# Editing an antibody against a staphylococcal helix-turn-helix protein

The target is a helix-turn-helix domain-containing protein from Staphylococcus.

Target sequence: MTKRKNRDLIKFGSIVREHRMNLSLKKDTRSYFLDDRVRQGLIEYEDLSVKTLTNIENGYNLPSLSTLKILSTALEIDFFQLLADVYDYIPRQ

Starting antibody Fv, numbered sequentially along each chain: VH: EVQLVESGGGLVQPGGSLRLSCAASGFTFSRKRMHWVRQAPGKGLEWVSAINAKGDEIYYADSVKGRFTISRDNSKNTLYLQMNSLRAEDTAVYYCARLTFDIINGEVITHVWGQGTLVTVSS VL: DIQMTQSPSSLSASVGDRVTITCQASQDIEDELNWYQQKPGKAPKLLIYDADELQTGVPSRFSGSGSGTDFTFTISSLQPEDIATYYCQQAYDFPRTFGQGTKVEIK

A model of the two together, with the target as the first chain:
């Protein structure tokens, strides 16, 4: 099975990565981000894996609406603002 | 067009001070962590310092701690490096860099480096 | 601080050869490793991020692999324009650190 990047999803994922990086946490890693968000009570351990976050940020996967809601909470951004930020990069097909 | 332009390099005596500036354009500077990276003549890259978007989280390489101070003025889109107690081993080209991706007008923009400014510390 | 040990320090190869450069971290850095290309008189250019992700616009002959502490950078078929110094750099923690660099030349 071959992973393939989507051009719109690269842009979508770059926005998600930018929001994560703008939190300015002690470490920039995805594992630290998720562990930190669980410690802050913003998400549960099962809500989002490092692999899922990596695939979203690197343009391999479009997150579900449920995952996008989890992301908005983890990123400390209003869900509708996050959706507006990524709207133009949601593939139609 | 995304640009980083360093200035303020020059010749300085050991023990002296110098302030570098980096003018940023073409992206939202106030939202980006910024870095200084240096390269001594004929040598490899050495990371020097970073400052977060707000300016309240700052890191230094051990080789410069206590002597160098990174700062930013987001109203002027400018990054600074104040270098004090300069030593011969600080002689290098100093690069300003944005070491993350950005989206500008629907396009993903990679890491951005300036052209560098030379600092020479010599008697 | 995380030390990055890069090898070899230099190499010479013929056009069309496979070139391999390795980078070892002093501790587990997950996949937080970048590879840069630097040509004389120029700023570095990002080729690969997250250990194995090819930057957009970079030719497919460049690749990276590895995770944890051991990383490999490969040019599958060396071209004349690939003459440069290559650096690995960890983005796992502060301070950031670079490998010592590998100068690649054509025979």
């Amino acid at each position: 099975m071959t992973k393939r990047k989507n051009r719109d999803l690269i842009k979508f994922g770059s926005i998600v990565r930018e929001h994560r990086m703008n939190l300015s946490l002690k470490k920039d890693t995805r594992s630290y981000f998720l562990d930190d968000r669980v410690r802050q009570g913003l998400i549960e351990y099962e809500d989002l894996s490092v692999k899922t976050l990596t695939n979203i940020e690197n343009g391999y996967n479009l997150p579900s609406l449920s995952t996008l809601k989890i992301l908005s909470t983890a990123l400390e951004i209003d869900f509708f603002q996050l959706l507006a930020d990524v709207y133009d990069y949601i593939p139609r097909q | 067009e995304v640009q980083l332009v360093e200035s303020g390099g020059g010749l300085v005596q050991p023990g002296g001070s110098l302030r570098l500036s980096c003018a940023a354009s073409g992206f939202t500077f106030s939202r980006k962590r910024m870095h200084w990276v240096r390269q001594a003549p004929g040598k490899g890259l050495e990371w020097v310092s970073a400052i977060n978007a707000k300016g309240d989280e700052i890191y230094y390489a051990d080789s410069v701690k206590g002597r160098f101070t990174i700062s930013r003025d987001n109203s002027k889109n400018t990054l600074y490096l104040q270098m004090n107690s300069l030593r011969a081993e600080d002689t290098a080209v100093y690069y300003c860099a944005r070491l993350t991706f950005d989206i500008i007008n629907g396009e993903v923009i990679t890491h951005v480096w300036g052209q560098g400014t030379l600092v020479t510390v010599s008697s | 601080d995380i030390q990055m040990t890069q090898s070899p320090s230099s190499l010479s190869a013929s056009v069309g050869d496979r070139v391999t450069i390795t980078c070892q971290a002093s501790q587990d850095i997950e996949d937080e490793l970048n590879w840069y290309q630097q040509k004389p008189g120029k700023a570095p250019k990002l080729l690969i991020y997250d250990a194995d992700e090819l930057q957009t616009g970079v030719p497919s002959r460049f690749s990276g692999s590895g995770s944890g502490t051991d990383f490999t950078f490969t040019i599958s078929s060396l071209q004349p324009e690939d003459i440069a110094t290559y650096y690995c750099q960890q983005a796992y923690d502060f301070p950031r650190t670079f490998g010592q660099g590998t100068k690649v030349e054509i025979k």

All structures and outcomes here come from computation, and none has been measured experimentally.

## Tyrosine in place of heavy Phe101, lysine in place of heavy Gly106, glutamine in place of light Glu53

This candidate is predicted to weaken binding greatly, and the model cannot place it reliably. In the starting design, heavy Phe101 in CDR-H3 rests against target Arg17, while the backbone of heavy Gly106 hydrogen-bonds to target Lys11. Light Glu53 in CDR-L2 forms a salt bridge with target Lys5, contacts target Asn58 and hydrogen-bonds to target Tyr60. The edits remove that acid and bring a positive charge near target Lys11, either of which could be costly.

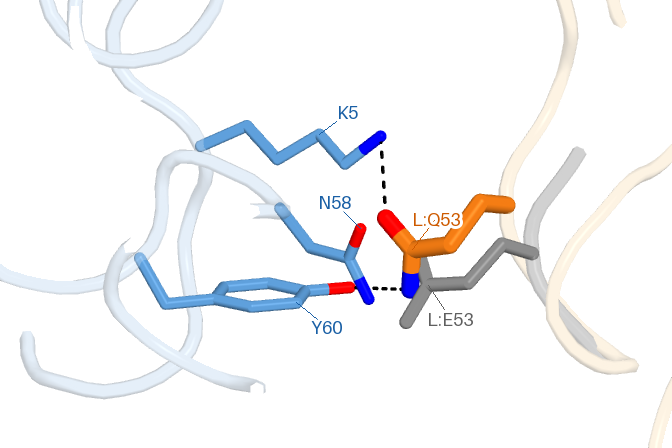
Glutamine in place of light Glu53 near target Lys5, Asn58 and Tyr60, with the old side chain gray, the new one orange and target residues blue. The close-ups each come from a single predicted structure, whose polar contacts are dashed; only those that persist from model to model count as bonds in the text.

## Lysine in place of heavy Arg33, asparagine in place of heavy Thr110, glycine in place of light Asp93, phenylalanine in place of light Arg96

The result scores below the starting design. Heavy Lys33 in CDR-H1 preserves the salt bridge to target Asp28, and heavy position 110 stays clear of the target. In CDR-L3, however, light Gly93 loses the contact with target Lys27, and light Phe96 offers target Asp28 neither a charge nor a hydrogen bond. These losses may explain the decline.

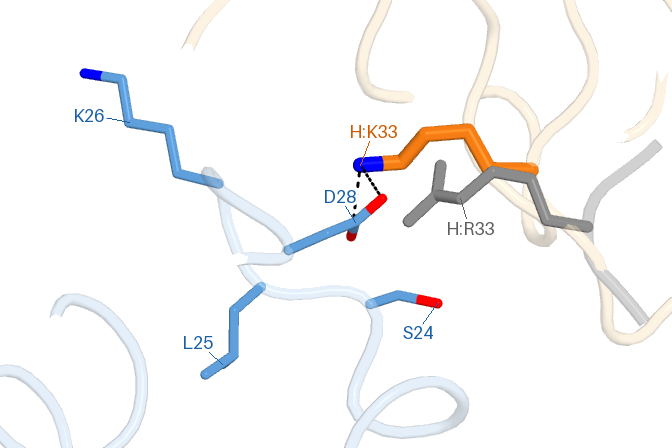
Lysine in place of heavy Arg33, with target Ser24, Leu25, Lys26 and Asp28.

## Lysine in place of heavy Gly106, leucine in place of heavy Glu107, isoleucine in place of heavy Val108, glycine in place of light Glu30

By the model, this candidate is far less likely to bind, and its position is uncertain. All three original heavy residues meet target Lys11, through a backbone hydrogen bond, a salt bridge and packing, respectively. Removing an acid while adding a base plausibly makes the loop less welcoming to that lysine. Light Gly30 in CDR-L1 also lacks the side chain that hydrogen-bonds to target Ser31.

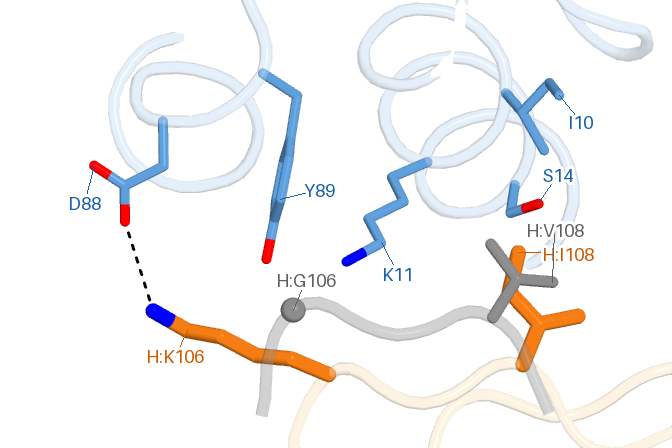
Isoleucine in place of heavy Val108 and lysine in place of heavy Gly106, with target Ile10, Lys11, Ser14, Asp88 and Tyr89.

## Lysine in place of heavy Arg31, tyrosine in place of heavy Lys32, serine in place of heavy Thr110, phenylalanine in place of light Arg96

These edits are predicted to be very harmful, leaving no dependable complex. Heavy Arg31 only grazes target Asn22, and heavy Thr110 has no lasting contact. The edits do remove the charges through which heavy Lys32 pairs with target Glu18 and light Arg96 with target Asp28, but the decline cannot be assigned to either.

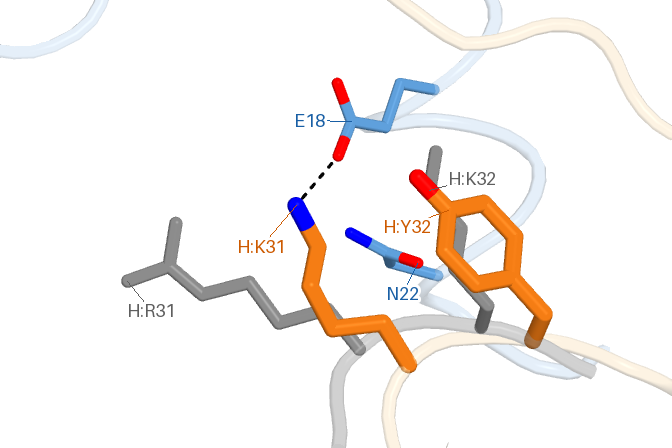
Lysine in place of heavy Arg31 and tyrosine in place of heavy Lys32, with target Glu18 and Asn22.

## Glutamine in place of light Asp50

This single edit scores far below the starting design, with no convincing binding mode. Light Asp50 in CDR-L2 forms a salt bridge with target Arg30 and a hydrogen bond with target Asn58. Glutamine can hydrogen-bond but is longer and neutral, so the site probably depends on aspartate's charge, its short reach or both.

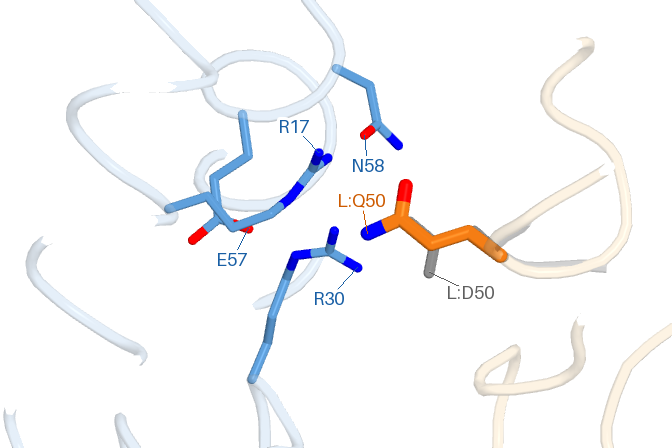
Glutamine in place of light Asp50, overlaid on the earlier pose, with target Arg17, Arg30, Glu57 and Asn58.

## Asparagine in place of heavy Thr100

Predicted binding is essentially unchanged. Both small polar side chains merely brush target Met21 from CDR-H3, so little is gained or lost. The starting design remains the best design so far.

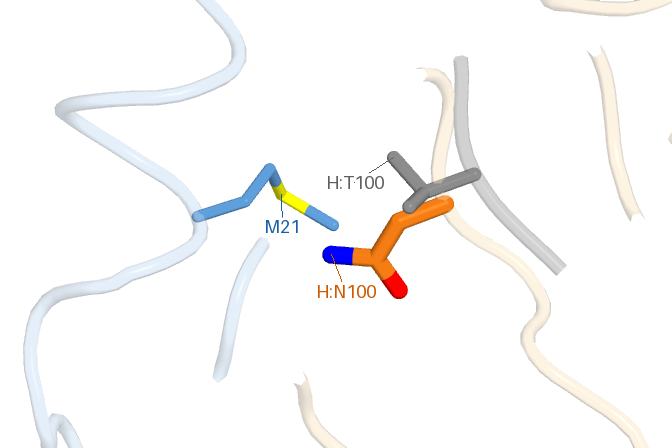
Asparagine in place of heavy Thr100, beside target Met21.

## Serine in place of heavy Arg31, isoleucine in place of light Glu53, glycine in place of light Asp93

Binding is predicted to weaken sharply, and no trustworthy pose emerges. Isoleucine cannot reproduce the polar bonds from light Glu53 to target Lys5 and Tyr60. That is a plausible cause, although the side chains touching target Asn22 and Lys27 change too.

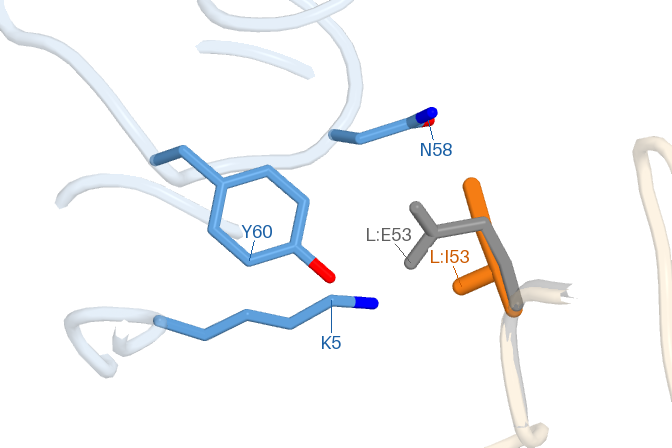
Isoleucine in place of light Glu53, overlaid on the earlier pose, with target Lys5, Asn58 and Tyr60.

## Tyrosine in place of light Arg96

This edit is predicted to be helpful and gives a new best design so far. The arginine's salt bridge to target Asp28 gives way to a faint contact, so the contacts do not explain the gain. They do suggest that this CDR-L3 position needs no positive charge, perhaps because heavy Arg33 already pairs with the same acid.

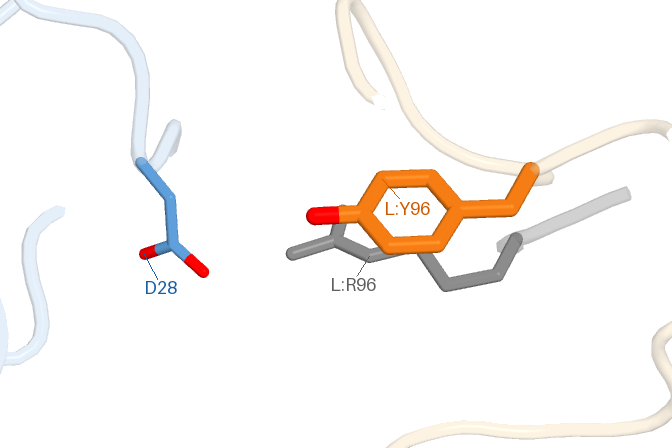
Tyrosine in place of light Arg96, beside target Asp28.

## Threonine in place of heavy Arg31, lysine in place of heavy Arg33, glutamate in place of heavy Asp102, valine in place of heavy Ile103

The candidate scores above the best design so far, and all four edits carry forward. Heavy Lys33 keeps the bonds to target Asp28 and the target Leu25 backbone, while heavy Thr31 touches target Asn22 less than arginine does. In CDR-H3, heavy Glu102 now packs against target Glu18, despite their like charges. The smaller heavy Val103 still meets target Ser14 and Ile15 and adds a backbone hydrogen bond to target Glu18.

Elsewhere, light Tyr96 gains a hydrogen bond to target Asp28, and heavy Glu57 leaves target Lys26. A closer fit along the target helix may contribute, but no edit is isolated.

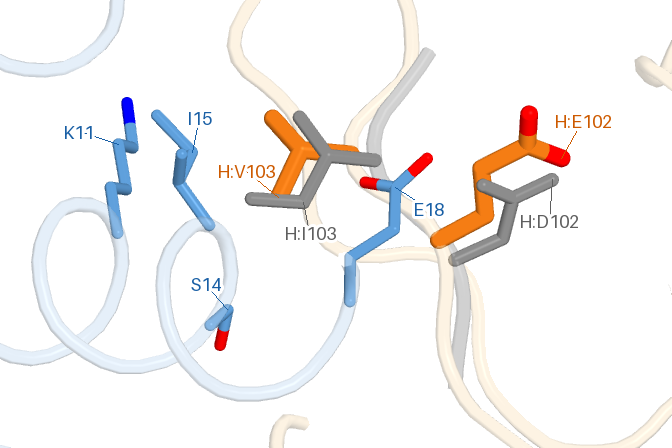
Valine in place of heavy Ile103 and glutamate in place of heavy Asp102, with target Lys11, Ser14, Ile15 and Glu18.

## Aspartate in place of heavy Asn52, asparagine in place of heavy Thr100, isoleucine in place of light Asp31

Together these are predicted to strengthen binding, and they are kept. Heavy Asp52 in CDR-H2 turns a marginal contact with target Ser24 into a hydrogen bond, a natural role for a carboxylate facing a hydroxyl. Heavy Asn100 settles against target Met21 and hydrogen-bonds to target Asn22. Light Ile31 just reaches target Arg30 and Thr54, and light Tyr49 gains a hydrogen bond to target Lys5. Since heavy Asn100 alone made no difference earlier, any benefit from it probably depends on its surroundings.

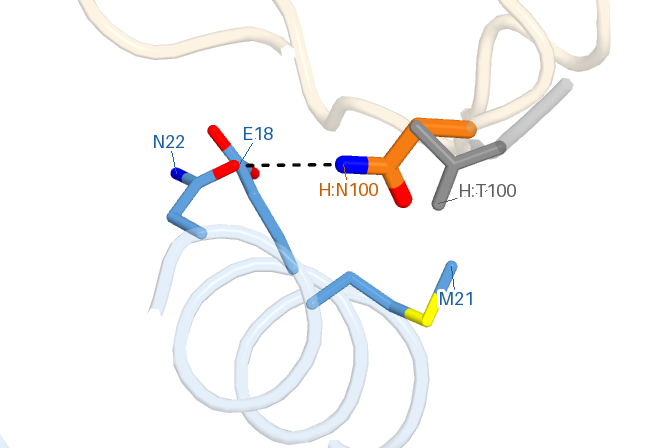
Asparagine in place of heavy Thr100, with target Glu18, Met21 and Asn22.

## Asparagine in place of heavy Lys33, isoleucine in place of heavy Val103, histidine in place of light Tyr49, lysine in place of light Leu54

The model finds this candidate much less likely to bind. Heavy Asn33 hydrogen-bonds to target Ser24 but gives up the salt bridge to target Asp28. Heavy Ile103 loses the backbone bond to target Glu18, and heavy Asp52 and Asn100 lose their hydrogen bonds too. In the light framework, His49 bonds to target Arg17 and Asn58 instead of target Lys5, from which light Lys54 also withdraws. The new bonds apparently cannot offset the losses.

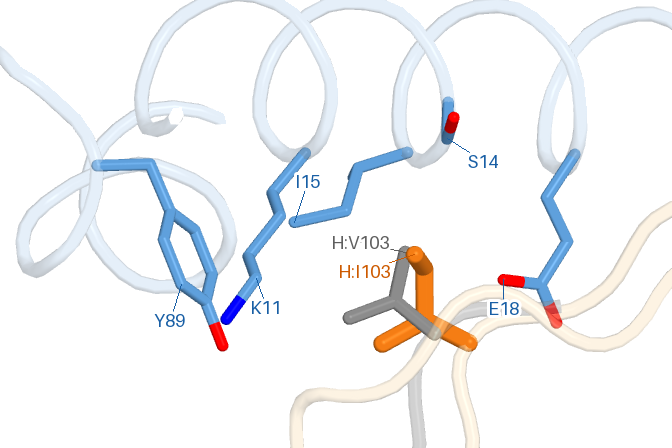
Isoleucine in place of heavy Val103, with target Lys11, Ser14, Ile15, Glu18 and Tyr89.

## Tyrosine in place of heavy Leu99, phenylalanine in place of heavy Asn100, serine in place of light Glu30, glutamine in place of light Asp50

This set scores far below the best design so far, with no reliable placement. Light Gln50, already damaging alone in the predictions, may be explanation enough. Two aromatic rings could also crowd target Met21, and light Ser30 may be too short to reach target Ser31.

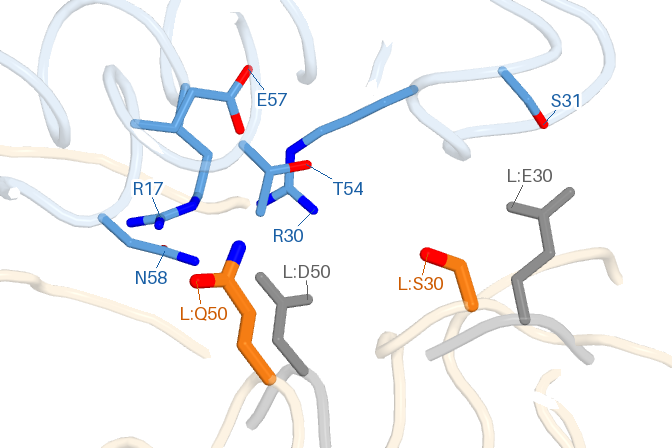
Glutamine in place of light Asp50 and serine in place of light Glu30, overlaid on the earlier pose, with target Arg17, Arg30, Ser31, Thr54, Glu57 and Asn58.

## Leucine in place of heavy Asn100, tryptophan in place of light Tyr49, alanine in place of light Asp50, serine in place of light Glu53

A large loss of binding is predicted, and the complex is left undefined. Both CDR-L2 acids disappear, probably depriving target Arg30 and Lys5 of charged partners. The side chains that hydrogen-bond from heavy position 100 to target Asn22 and from light position 49 to target Lys5 are also replaced.

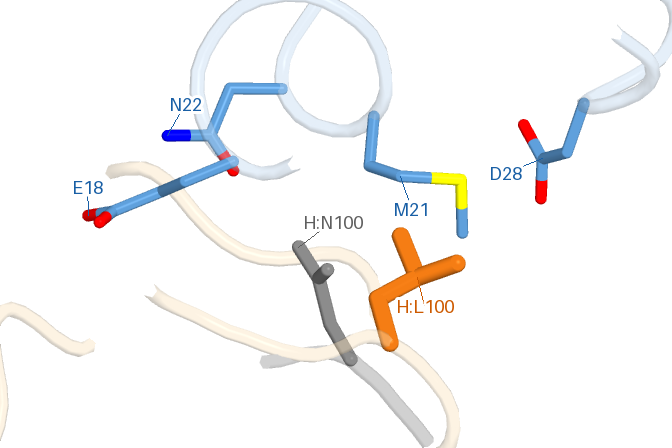
Leucine in place of heavy Asn100, overlaid on the earlier pose, with target Glu18, Met21, Asn22 and Asp28.

## Arginine in place of heavy Lys33, lysine in place of heavy Asp52, leucine in place of light Ile31, glycine in place of light Leu54

The combination is predicted to be very harmful. Heavy Arg33 still pairs with target Asp28, and heavy Lys52 bonds to the backbone of target Ser24. Light Gly54 remains marginally in touch with target Lys5. Light Leu31 loses its slight contacts, and heavy Val103 its bond to target Glu18. These changes hardly explain so large a decline, though the charge reversal near a lysine-rich target loop may matter.

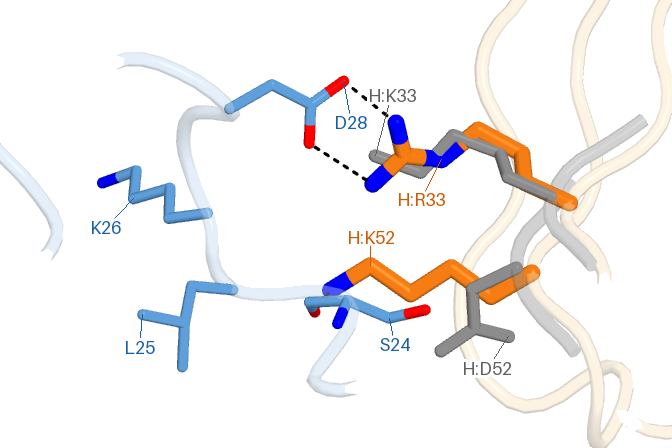
Arginine in place of heavy Lys33 and lysine in place of heavy Asp52, with target Ser24, Leu25, Lys26 and Asp28.

## Histidine in place of heavy Lys32, glycine in place of heavy Ala53, alanine in place of light Glu32, tyrosine in place of light Phe94

By the model, this candidate is more likely to bind, and it becomes the best design so far. Light Tyr94 in CDR-L3 trades a glancing contact with target Lys26 for packing and a hydrogen bond at target Asp28, which its added hydroxyl suits. Heavy His32 rests on target Glu18 without the former salt bridge. Light Ala32 loosens its contact with target Thr29, and heavy Gly53 stays off the target.

Heavy Tyr59 now bonds to the target Lys26 backbone, heavy Glu57 meets target Ser24, and heavy Val103 reaches target Lys11. Heavy Asn100 and Val103 lose their hydrogen bonds. A better grip on the target loop may account for the gain, but the credit belongs to the set.

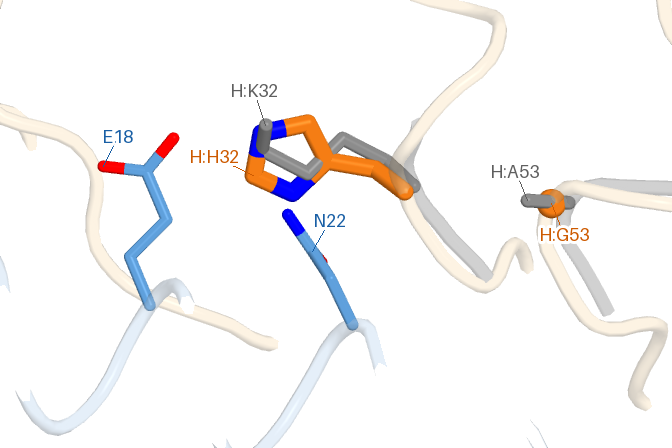
Histidine in place of heavy Lys32 and glycine in place of heavy Ala53, with target Glu18 and Asn22.

## Serine in place of heavy Asp56, leucine in place of heavy Glu57, glycine in place of heavy Asn100, serine in place of light Ala91

These edits are predicted to be harmless but bring no gain, and are not kept. In CDR-H2, heavy Leu57 extends its packing from target Ser24 to Leu25, and heavy Ser56 skims target Ser24. Light Ser91 adds a slight contact with target Asp28, while heavy Gly100 loses target Met21. Small gains and losses may cancel.

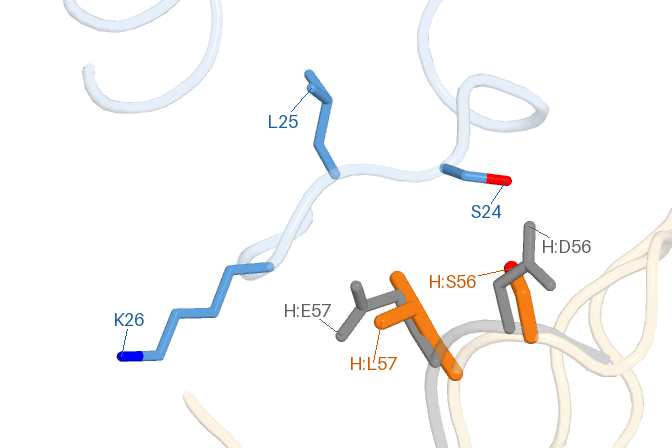
Leucine in place of heavy Glu57 and serine in place of heavy Asp56, with target Ser24, Leu25 and Lys26.

## Lysine in place of heavy Asn100, leucine in place of heavy Val108, aspartate in place of light Glu53, leucine in place of light Tyr92

The candidate scores far below the best design so far and cannot be positioned with confidence. Light Asp53 keeps the charge but may be too short to span target Lys5 and Tyr60. The other edits alter side chains that pack against target Met21, Lys11, Ser14 and Thr29, so the cause remains open.

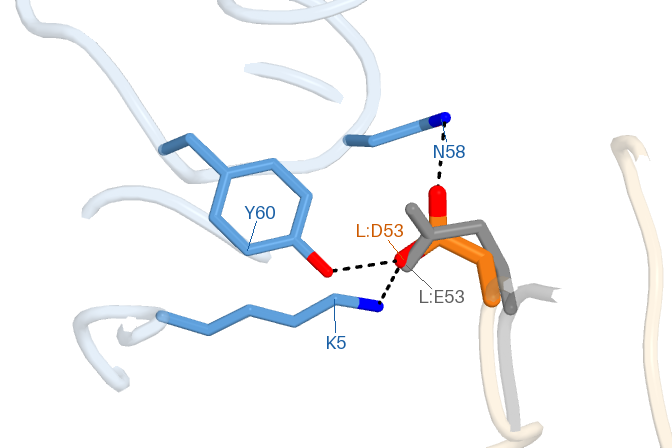
Aspartate in place of light Glu53, with target Lys5, Asn58 and Tyr60.

## What the predictions favor

The best design overall is the candidate that introduces heavy His32 and Gly53 with light Ala32 and Tyr94. It scores far above the start, with a confidently modelled interface.

Final sequence: VH: EVQLVESGGGLVQPGGSLRLSCAASGFTFSTHKMHWVRQAPGKGLEWVSAIDGKGDEIYYADSVKGRFTISRDNSKNTLYLQMNSLRAEDTAVYYCARLNFEVINGEVITHVWGQGTLVTVSS VL: DIQMTQSPSSLSASVGDRVTITCQASQDIEIALNWYQQKPGKAPKLLIYDADELQTGVPSRFSGSGSGTDFTFTISSLQPEDIATYYCQQAYDYPYTFGQGTKVEIK

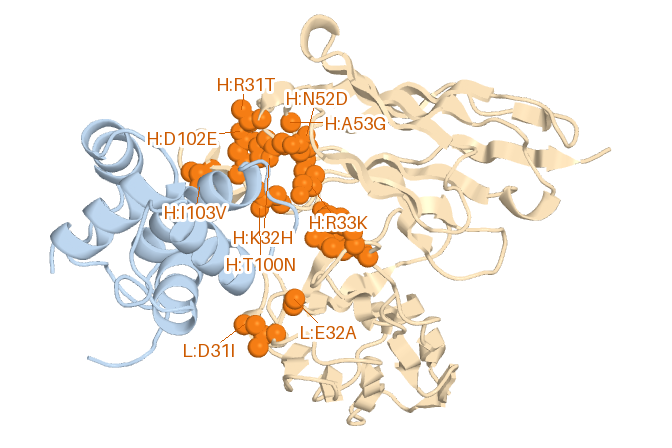
The final complex, with the target pale blue, the binder pale orange and side chains that differ from the start as orange spheres.

The predictions favor acids in CDR-L2. The firmest evidence is for light Asp50, facing target Arg30 and Asn58. Light Glu53, facing target Lys5 and Tyr60, also appears important, although it is only replaced alongside other edits.

Around target Asp28, they favor a positive charge at heavy position 33 and hydrogen-bonding tyrosines at light positions 94 and 96, with only the latter tested alone. Heavy Asp52 and Tyr59 and light Tyr92 and Asp93 hold the rest of this target loop, while light Glu30 bonds to target Ser31.

Along the helix from target Lys11 to Met21, the preferred CDR-H3 packs with heavy Phe101, Val103 and Val108 and keeps heavy Gly106 for its backbone bond. Heavy position 100 seems to accept small residues, whereas larger ones appear only in poorly scoring combinations.

The model argues against removing the CDR-L2 acids and, less firmly, against lysine at heavy positions 52 or 106, near the target's own lysines. Not every salt bridge needs preserving, since those from light Arg96 and heavy Lys32 both disappear as predicted binding improves.